Biochemist: The target is a helix-turn-helix domain-containing protein from Chromatiaceae.

Target sequence: MQLTNAETASLLGVHPRTYRGWLATGQAAPAAVRLLAILAGFVPWVGWDGWEVERGLLFPPGYTRGGIAPGEFFALVFYRQQVSEQRRLLLEREARITQLQAEVAALDERVERLQAQRSGVARSRYRRR

Starting binder sequence: METERERRRREALLRLLANLLEFIRTVERFRRGEISAEEAILRIIAIKNRLEELKARIEDEEVRELYDWVIDKIVTPLISVLMRML

The predicted pose of the binder on its target:
């Protein structure tokens, strides 16, 4: 296994002497492991397995190009707002359609009752036979 | 004064750092096109196997947890990603 103090210190953003002091005392070694992974661009949080950050871009698992810039997240916020508004309008239309369908059904029942009232007694006895 | 337990802990942490750095270098070489996905997968699997072997010998629960964190959250997910690219 090969570990250079200069390369590790450079990744951590600290002077090599500071890094060597951490190693000698053991005080920062666990923190240095986690920090090194994060600064190298790995995302160790639940739900983010395989995501990477590189050169200011966020890459989904399996993508080597087409990373997401910070500015694209602002666009995502606007798109989410637009989708949410469109969903609200769709729900309102669906509710209106349901209301109108109920009104038509009620009118149809009323027409059937009026028609049965005129002919119901005779037709009822005729049909029962 | 450092006890024997403290020395073993420090050595385990240094070996973890060395393997993590080797993993980071391997990924960087792959991203630069210096090695293929197949070569990167082989090297990363070797790193994972070394970490598992080292972890098996560790008594300190906190250090074993850190090894698991590196293996499960950093190294293993990337193996899965790279294998899908083949």
């Amino acid at each position: 296994m090969q570990l250079t103090n200069a390369e590790t210190a450079s990744l951590l953003g600290v002077h090599p002497r500071t890094y060597r002091g951490w190693l000698a005392t053991g005080q920062a070694a666990p923190a240095a492991v986690r920090l090194l992974a994060i600064l190298a661009g790995f995302v160790p949080w639940v739900g983010w397995d395989g995501w990477e950050v590189e050169r200011g871009l966020l890459f989904p698992p399996g993508y080597t190009r087409g990373g997401i810039a910070p500015g694209e997240f602002f666009a995502l916020v606007f798109y989410r707002q637009q989708v949410s508004e469109q969903r609200r309008l769709l729900l309102e239309r669906e509710a209106r359609i349901t209301q109108l369908q109920a009104e038509v059904a009620a009118l149809d029942e009323r027409v059937e009752r009026l028609q049965a009232q005129r002919s119901g007694v005779a037709r009822s006895r005729y049909r029962r036979r | 004064m450092e006890t024997e337990r403290e020395r073993r802990r420090r050595e385990a942490l240094l070996r973890l750092l060395a393997n993590l750095l080797e993993f980071i270098r391997t990924v960087e070489r792959f991203r630069r096109g210096e090695i293929s996905a197949e070569e990167a997968i082989l090297r990363i699997i070797a790193i994972k196997n070394r970490l598992e072997e080292l972890k098996a010998r560790i008594e300190d629960e906190e250090v074993r947890e850190l090894y698991d964190w590196v293996i499960d959250k950093i190294v293993t997910p990337l193996i899965s990603v790279l294998m899908r690219m083949l």

Structural biologist: All structures and effects here are computed predictions, with no measured binding behind them.

Biochemist: Give a predicted verdict on the binder mutation L54F: tighter, looser, or same binding?

Structural biologist: About the same. Position 54, in the binder's second helix, makes no lasting target contact as leucine or phenylalanine, so the ring presumably has nothing to grip. The starting design remains our template, the best so far.

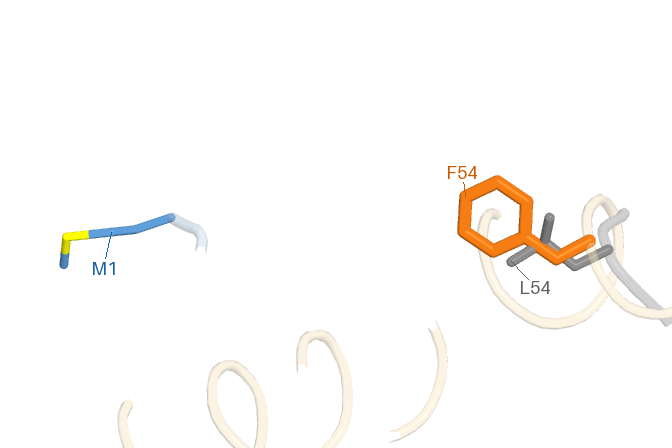
L54F near target Met1, with the old side chain gray, the new one orange and target residues blue. Here and below, any dashes link polar atoms that lie close in one sampled model; the text counts only contacts that most of the models share.

Biochemist: Is the target predicted to be bound less tightly after N19F/L66Q/W69L/I74V?

Structural biologist: Yes, less tightly, with no reliable placement of the binder. In the template's third helix, Leu66 rests against target Pro30, Val33 and Arg34, Trp69 against target Arg34, Ala37 and Pro44, and Ile74 against target Ala37 and Phe42. Smaller or more polar replacements probably cover this largely nonpolar surface poorly. Binder Asn19 has no persistent contact to lose.

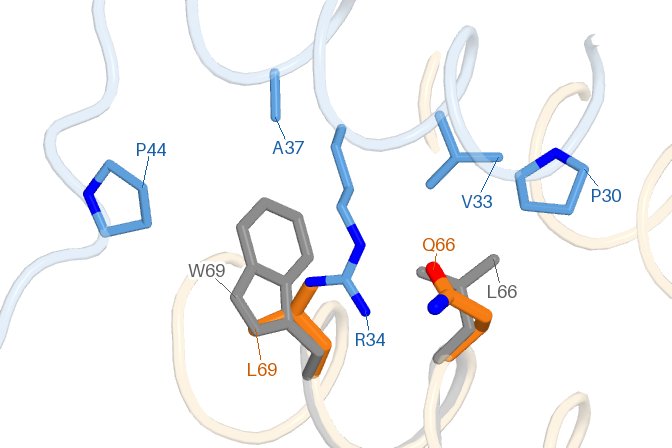
L66Q and W69L overlaid on the template's pose, with target Pro30, Val33, Arg34, Ala37 and Pro44.

Biochemist: True or false: the L16Y mutant is expected to outperform the template in binding.

Structural biologist: False, it is expected to underperform. Leu16, in the binder's first helix, meets target Val33 in a simple hydrophobic pairing. Tyrosine may be too bulky or polar there, but the mutant's position is too uncertain to tell.

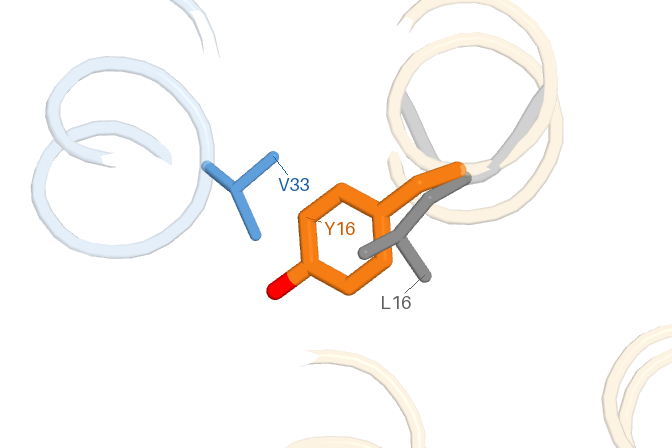
L16Y overlaid on the template's pose, beside target Val33.

Biochemist: After W69I, does the modelled binder hold the target more or less avidly?

Structural biologist: Less avidly, it seems, and no dependable complex emerges. This isolates binder Trp69, whose broad ring spans target Arg34, Ala37 and Pro44. Isoleucine is hydrophobic too, so the position probably needs tryptophan's reach or flat shape as well.

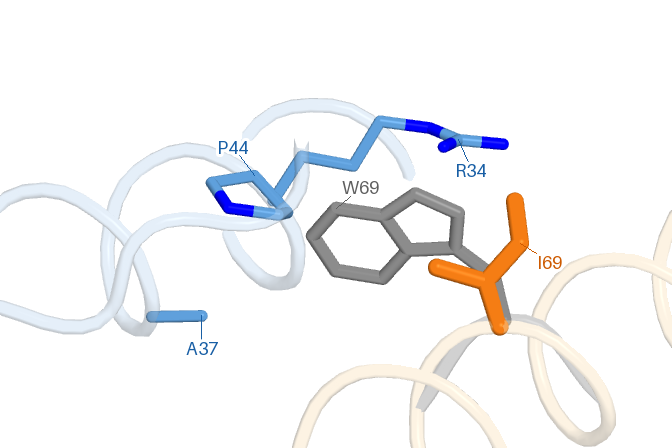
W69I overlaid on the template's pose, with target Arg34, Ala37 and Pro44.

Biochemist: What is the predicted verdict on L17R: tighter, looser, or the same?

Structural biologist: Looser, with the docking left uncertain. Binder Leu17 only grazes target Tyr19, Leu23 and Leu36, but those are hydrophobic neighbors. Placing a charge among them probably costs more than the light contact suggests.

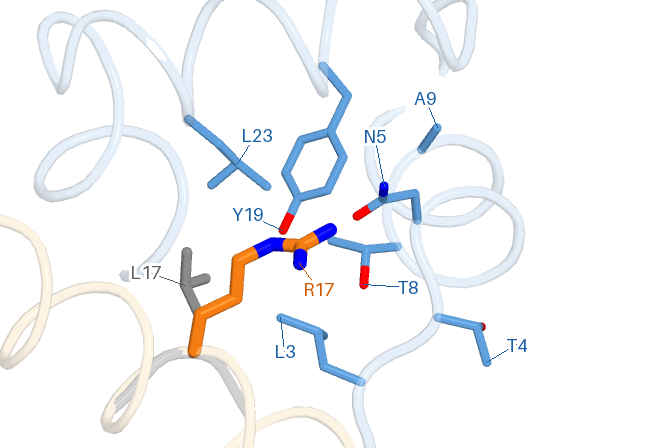
L17R overlaid on the template's pose, near target residues including Leu3, Tyr19 and Leu23.

Biochemist: Do the predictions have the target bound less tightly after E22K?

Structural biologist: No, about equally tightly. Neither charge at binder position 22 engages the target consistently. Binder Arg25 picks up a contact with target Met1, to no evident benefit, and the template stays.

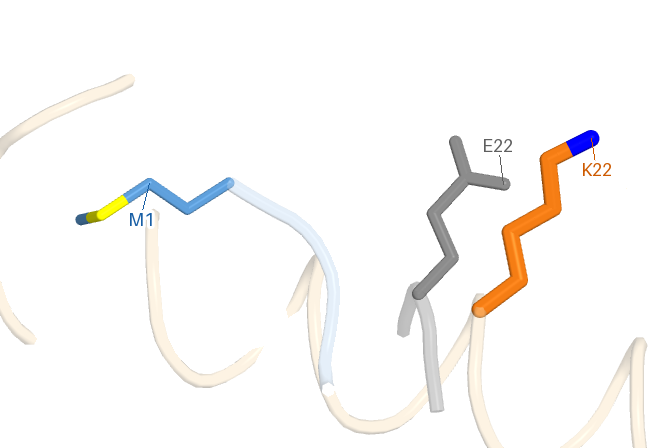
E22K near target Met1.

Biochemist: True or false: L13R/A18G/L21D/W69I should beat the template in predicted binding.

Structural biologist: False, it falls behind and finds no convincing fit. Charges replace binder Leu13, which lies against target Pro30, and binder Leu21, against target Leu3. Glycine at the noncontacting position 18 may loosen the helix. Since W69I hurts by itself, we cannot judge what the others add.

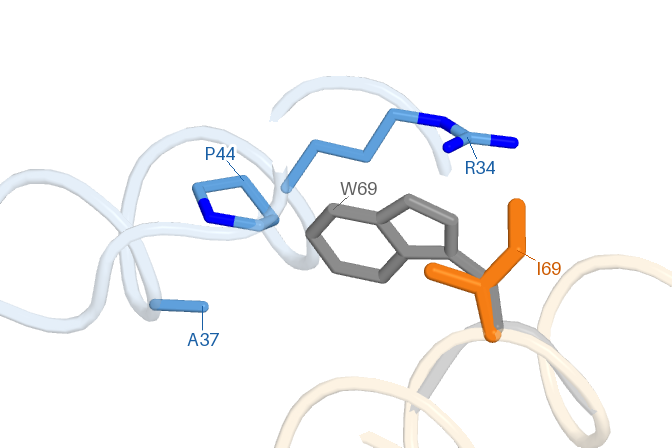
W69I from this mutant overlaid on the template's pose, with target Arg34, Ala37 and Pro44.

Biochemist: With R9H/L16K/L66Y/W69F, is the computed binding more or less avid?

Structural biologist: Less avid, it seems, and the arrangement is unresolved. Binder Arg9 merely brushes target Pro30, but the other sites make substantial contacts. Lysine brings charge toward target Val33, tyrosine adds bulk by target Pro30, and phenylalanine offers target Arg34 and Pro44 less ring than tryptophan. Any could contribute, and the template is unchanged.

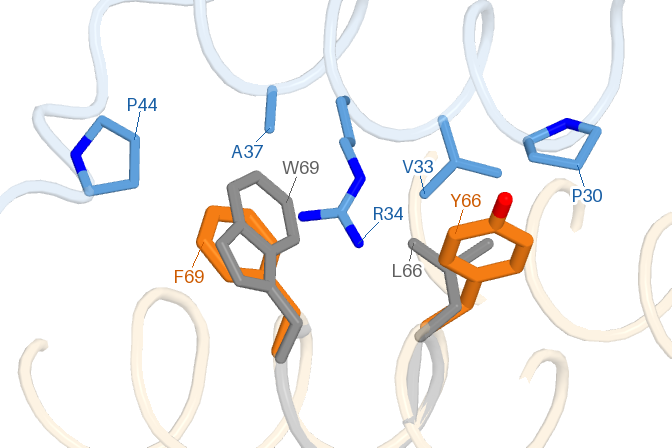
L66Y and W69F overlaid on the template's pose, with target Pro30, Val33, Arg34, Ala37 and Pro44.

Biochemist: Give the predicted verdict on K73R: tighter, looser, or same?

Structural biologist: Tighter. Lys73, in the binder's third helix, only skims target Pro44 and Val46. Arginine settles against that proline and forms a salt bridge with target Asp49. The charge is the same, so its longer reach and flat guanidinium group probably make the difference. This mutant becomes the template.

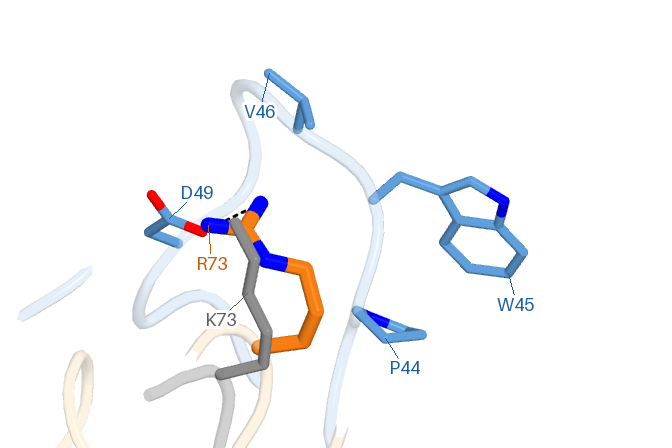
K73R with target Pro44, Trp45, Val46 and Asp49.

Biochemist: Will the modelled target be bound less tightly after L14R/L17Q/L21F/F23D?

Structural biologist: Yes, far less tightly, with no trustworthy binding position. In the current template, binder Leu14, Leu17, Leu21 and Phe23 meet target Leu23, Val33, Leu36 and Phe42, respectively. Making most of that hydrophobic stripe polar or charged is the likely problem, though no single mutation can be blamed.

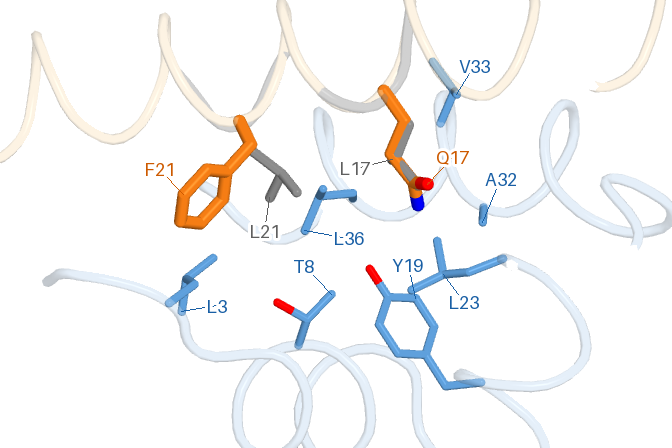
L17Q and L21F overlaid on the template's pose, near target residues including Leu23, Val33 and Leu36.

Biochemist: True or false: the predictions put L14R/I24L/R31Y/R84E ahead of the template for binding.

Structural biologist: False, far behind, and its placement is unreliable. Tyrosine cannot reproduce binder Arg31's salt bridges with target Glu52 and Glu54, and arginine puts a charge by target Leu23. I24L reshapes a side chain nestled against target Leu36 and Ala40, while binder Arg84 hardly reaches target Pro61. The individual costs are unknown.

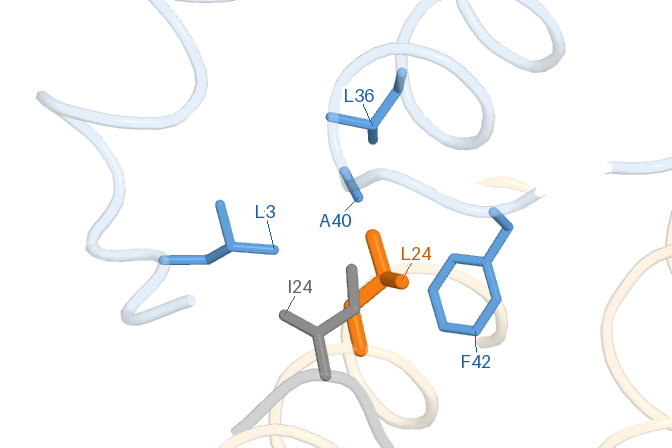
I24L with target Leu3, Leu36, Ala40 and Phe42.

Biochemist: After L20W/E28L/R31H/L66F, should we expect more or less avid binding?

Structural biologist: Less avid, it seems, again without a credible complex. Binder Leu20 fits among target Val33, Leu36 and Ala37, where tryptophan may be too large. Histidine, short and mostly neutral, is a poor substitute for arginine at the target's glutamates. L66F enlarges another contact residue, whereas binder Glu28 has no regular partner. We keep the template.

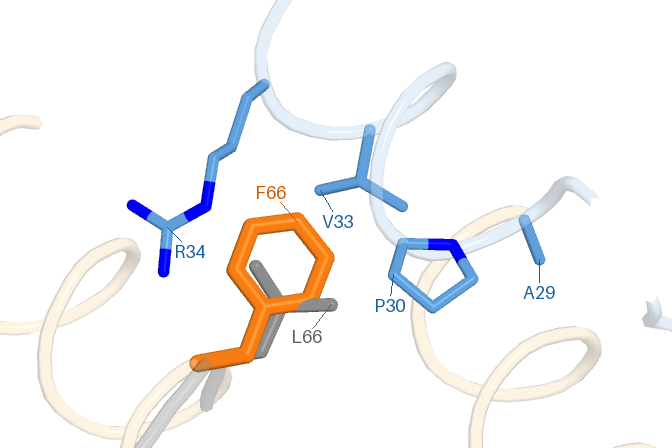
L66F overlaid on the template's pose, with target Ala29, Pro30, Val33 and Arg34.

Biochemist: And the predicted verdict on R10M/L13Y/L14F/L78K: tighter, looser, or same?

Structural biologist: Much tighter, making this the new template. Binder Arg10 only glances off the target, whereas Met10 lies along target Gln27 and Pro30 and makes a backbone-to-backbone hydrogen bond with target Ala28. Binder Leu14 contacts just target Leu23, but Phe14 also covers target Trp22 and the loop from Gly26 to Ala28. Tyr13 retains the contact with target Pro30, though not Ala29.

In the third helix, L78K trades contact with target Phe42 for a salt bridge with target Glu52. Binder Leu17 also gains target Ala32 and Leu36, and binder Ile24 gains target Leu3. Fuller coverage of the loop and better charge pairing plausibly both help, but the credit belongs to the set.

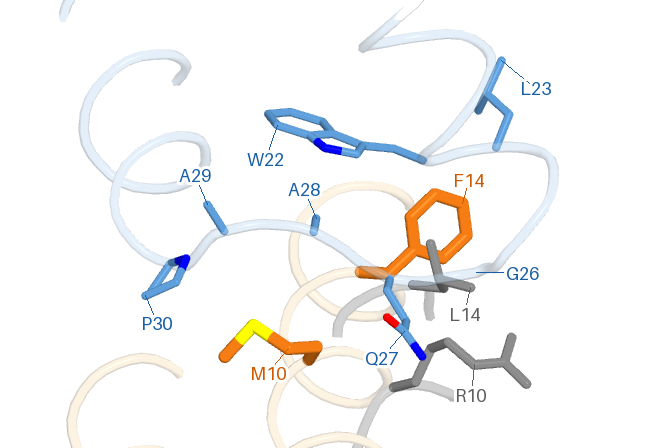
R10M and L14F with target Trp22, Leu23 and Gly26 through Pro30.

Biochemist: Is the target expected to be bound less tightly after D72N?

Structural biologist: No, about equally tightly. Although next to binder Arg73, position 72 has no stable target contact in either form, so its charge seems dispensable. The mutation is not kept.

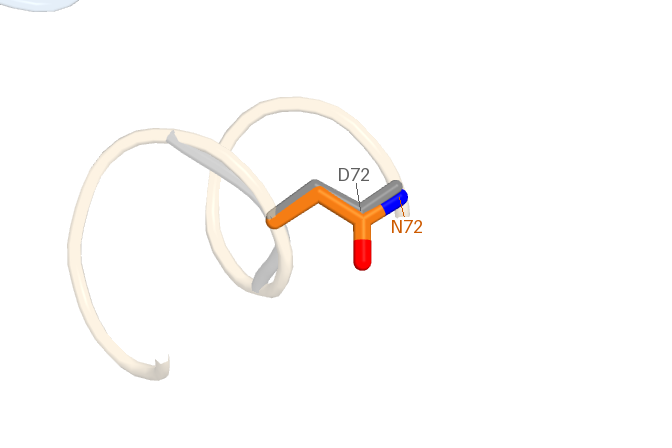
D72N, with no target residue close enough to be drawn.

Biochemist: True or false: R7G/R32Y/R73V/I74T would outperform the template in modelled binding.

Structural biologist: False, it would underperform by a wide margin. Binder Val73 still touches target Pro44 but loses target Val46 and the Asp49 salt bridge. Binder Thr74 keeps target Phe42 while giving up Ala37 and Pro44. Binder positions 7 and 32 are marginal before and after. Met10 also loses its hydrogen bond and target Pro30, and Phe14 loses target Trp22, so both contacting helices appear to suffer.

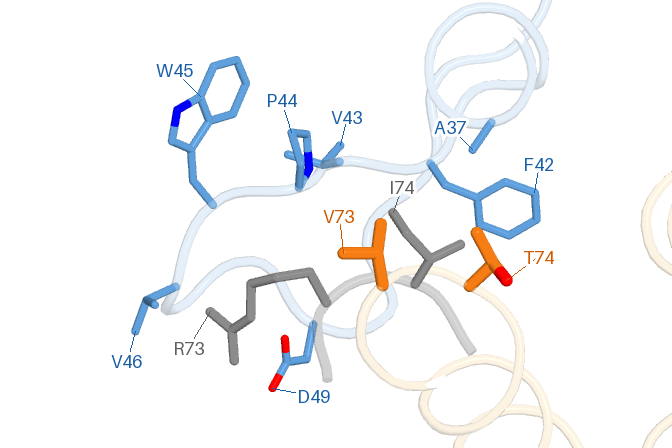
R73V and I74T with target residues including Ala37, Phe42, Pro44, Val46 and Asp49.

Biochemist: After Y13H/R25F/E28Q/L66F, is binding predicted to be more or less avid?

Structural biologist: Far less avid, it seems. R25F swaps a hydrogen bond to the backbone of target Leu3 for contact with target Met1, which binder residue 28 stops brushing. Binder Met10 loses target Pro30, and binder Ile24 loses target Leu3. Yet His13 and Phe66 keep their predecessors' partners, so the contacts only partly explain so large a drop.

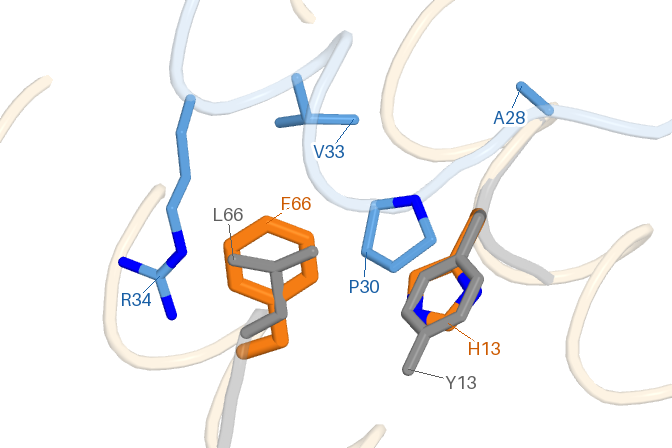
L66F and Y13H with target Ala28, Pro30, Val33 and Arg34.

Biochemist: Give a computed verdict on R29A: tighter, looser, or same binding?

Structural biologist: Essentially the same. Neither arginine nor alanine at binder position 29 holds on to the target, and both suit a helix. The template stands.

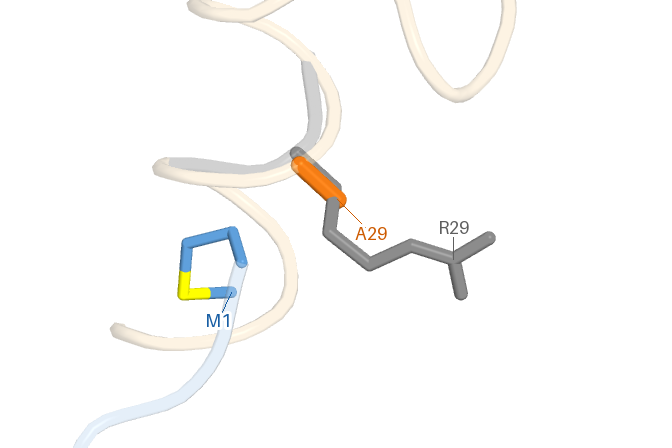
R29A near target Met1.

Biochemist: Do you expect the target to be bound less tightly after V27W/R31K/W69E/P77H?

Structural biologist: Yes, far less tightly, and the binder cannot be placed with any assurance. Glutamate removes binder Trp69's ring, tryptophan may crowd target Phe42 where binder Val27 fits, and histidine replaces binder Pro77 beside target Asp49. R31K preserves the charge facing target Glu52 and Glu54, but this combination cannot show whether lysine suffices.

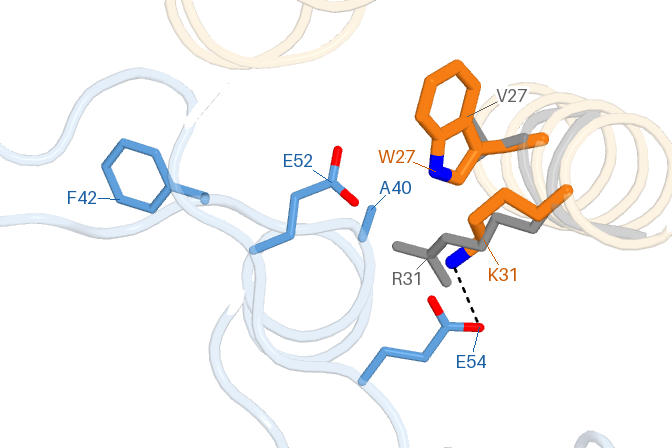
R31K and V27W with target Ala40, Phe42, Glu52 and Glu54.

Biochemist: True or false: L20I is predicted to bind better than the template.

Structural biologist: False, it is predicted to bind far worse. Binder Leu20 sits snugly against target Val33, Leu36 and Ala37, while isoleucine only grazes that valine and alanine. The two are the same size, so branching nearer the backbone probably spoils the fit. Binder Met10 also loses target Gln27, Pro30 and the Ala28 hydrogen bond. New contacts, including a hydrogen bond from binder Arg31 to target Ala40's backbone, do not compensate.

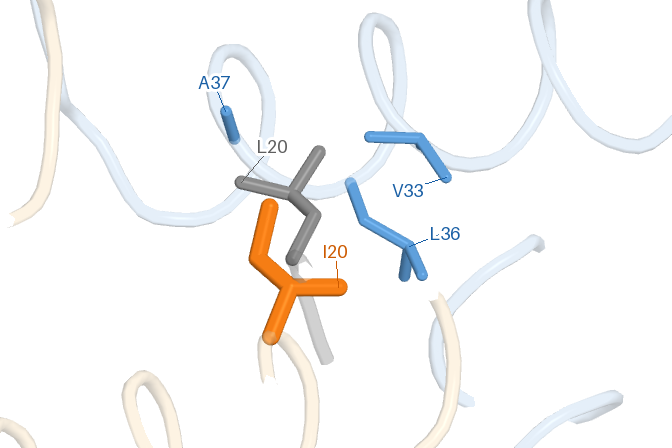
L20I with target Val33, Leu36 and Ala37.

Biochemist: Which design is best overall?

Structural biologist: The template carrying R10M/L13Y/L14F/K73R/L78K. It is predicted to bind far better than the start, with a confidently modelled interface.

Final sequence: METERERRRMEAYFRLLANLLEFIRTVERFRRGEISAEEAILRIIAIKNRLEELKARIEDEEVRELYDWVIDRIVTPKISVLMRML

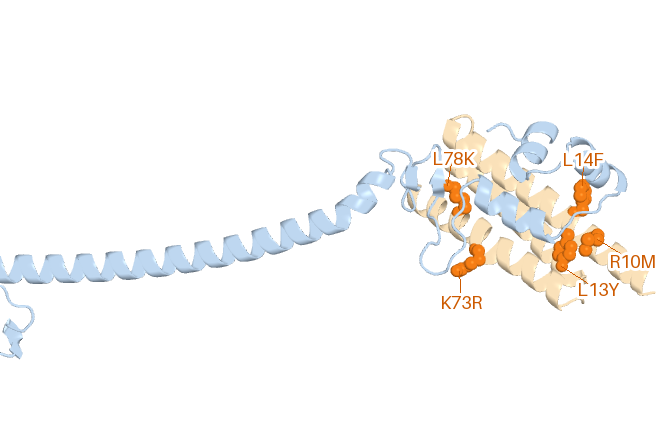
The final complex, with the target pale blue, the binder pale orange and side chains that differ from the start as orange spheres.

Biochemist: What does this target want from a binder?

Structural biologist: The predictions favor a closely fitted hydrophobic face over target Pro30, Val33, Leu36, Ala37, Phe42 and Pro44. Single mutations support leucine at binder positions 16, 17 and 20 and tryptophan at 69. Binder Leu21, Phe23, Ile24, Val27, Leu66 and Ile74 complete that face, while Met10, Tyr13 and Phe14, favored as part of a group, extend it across the target's Gly26 to Pro30 loop.

At the edges, they favor long, positive side chains: binder Arg73 for target Asp49 and, on less direct evidence, Arg31 and Lys78 for the target's glutamates. They disfavor charge within the hydrophobic face, a smaller residue at 69, tyrosine at 16 and even isoleucine at 20. The mutations at binder positions 22, 29, 54 and 72, off the interface, make little predicted difference.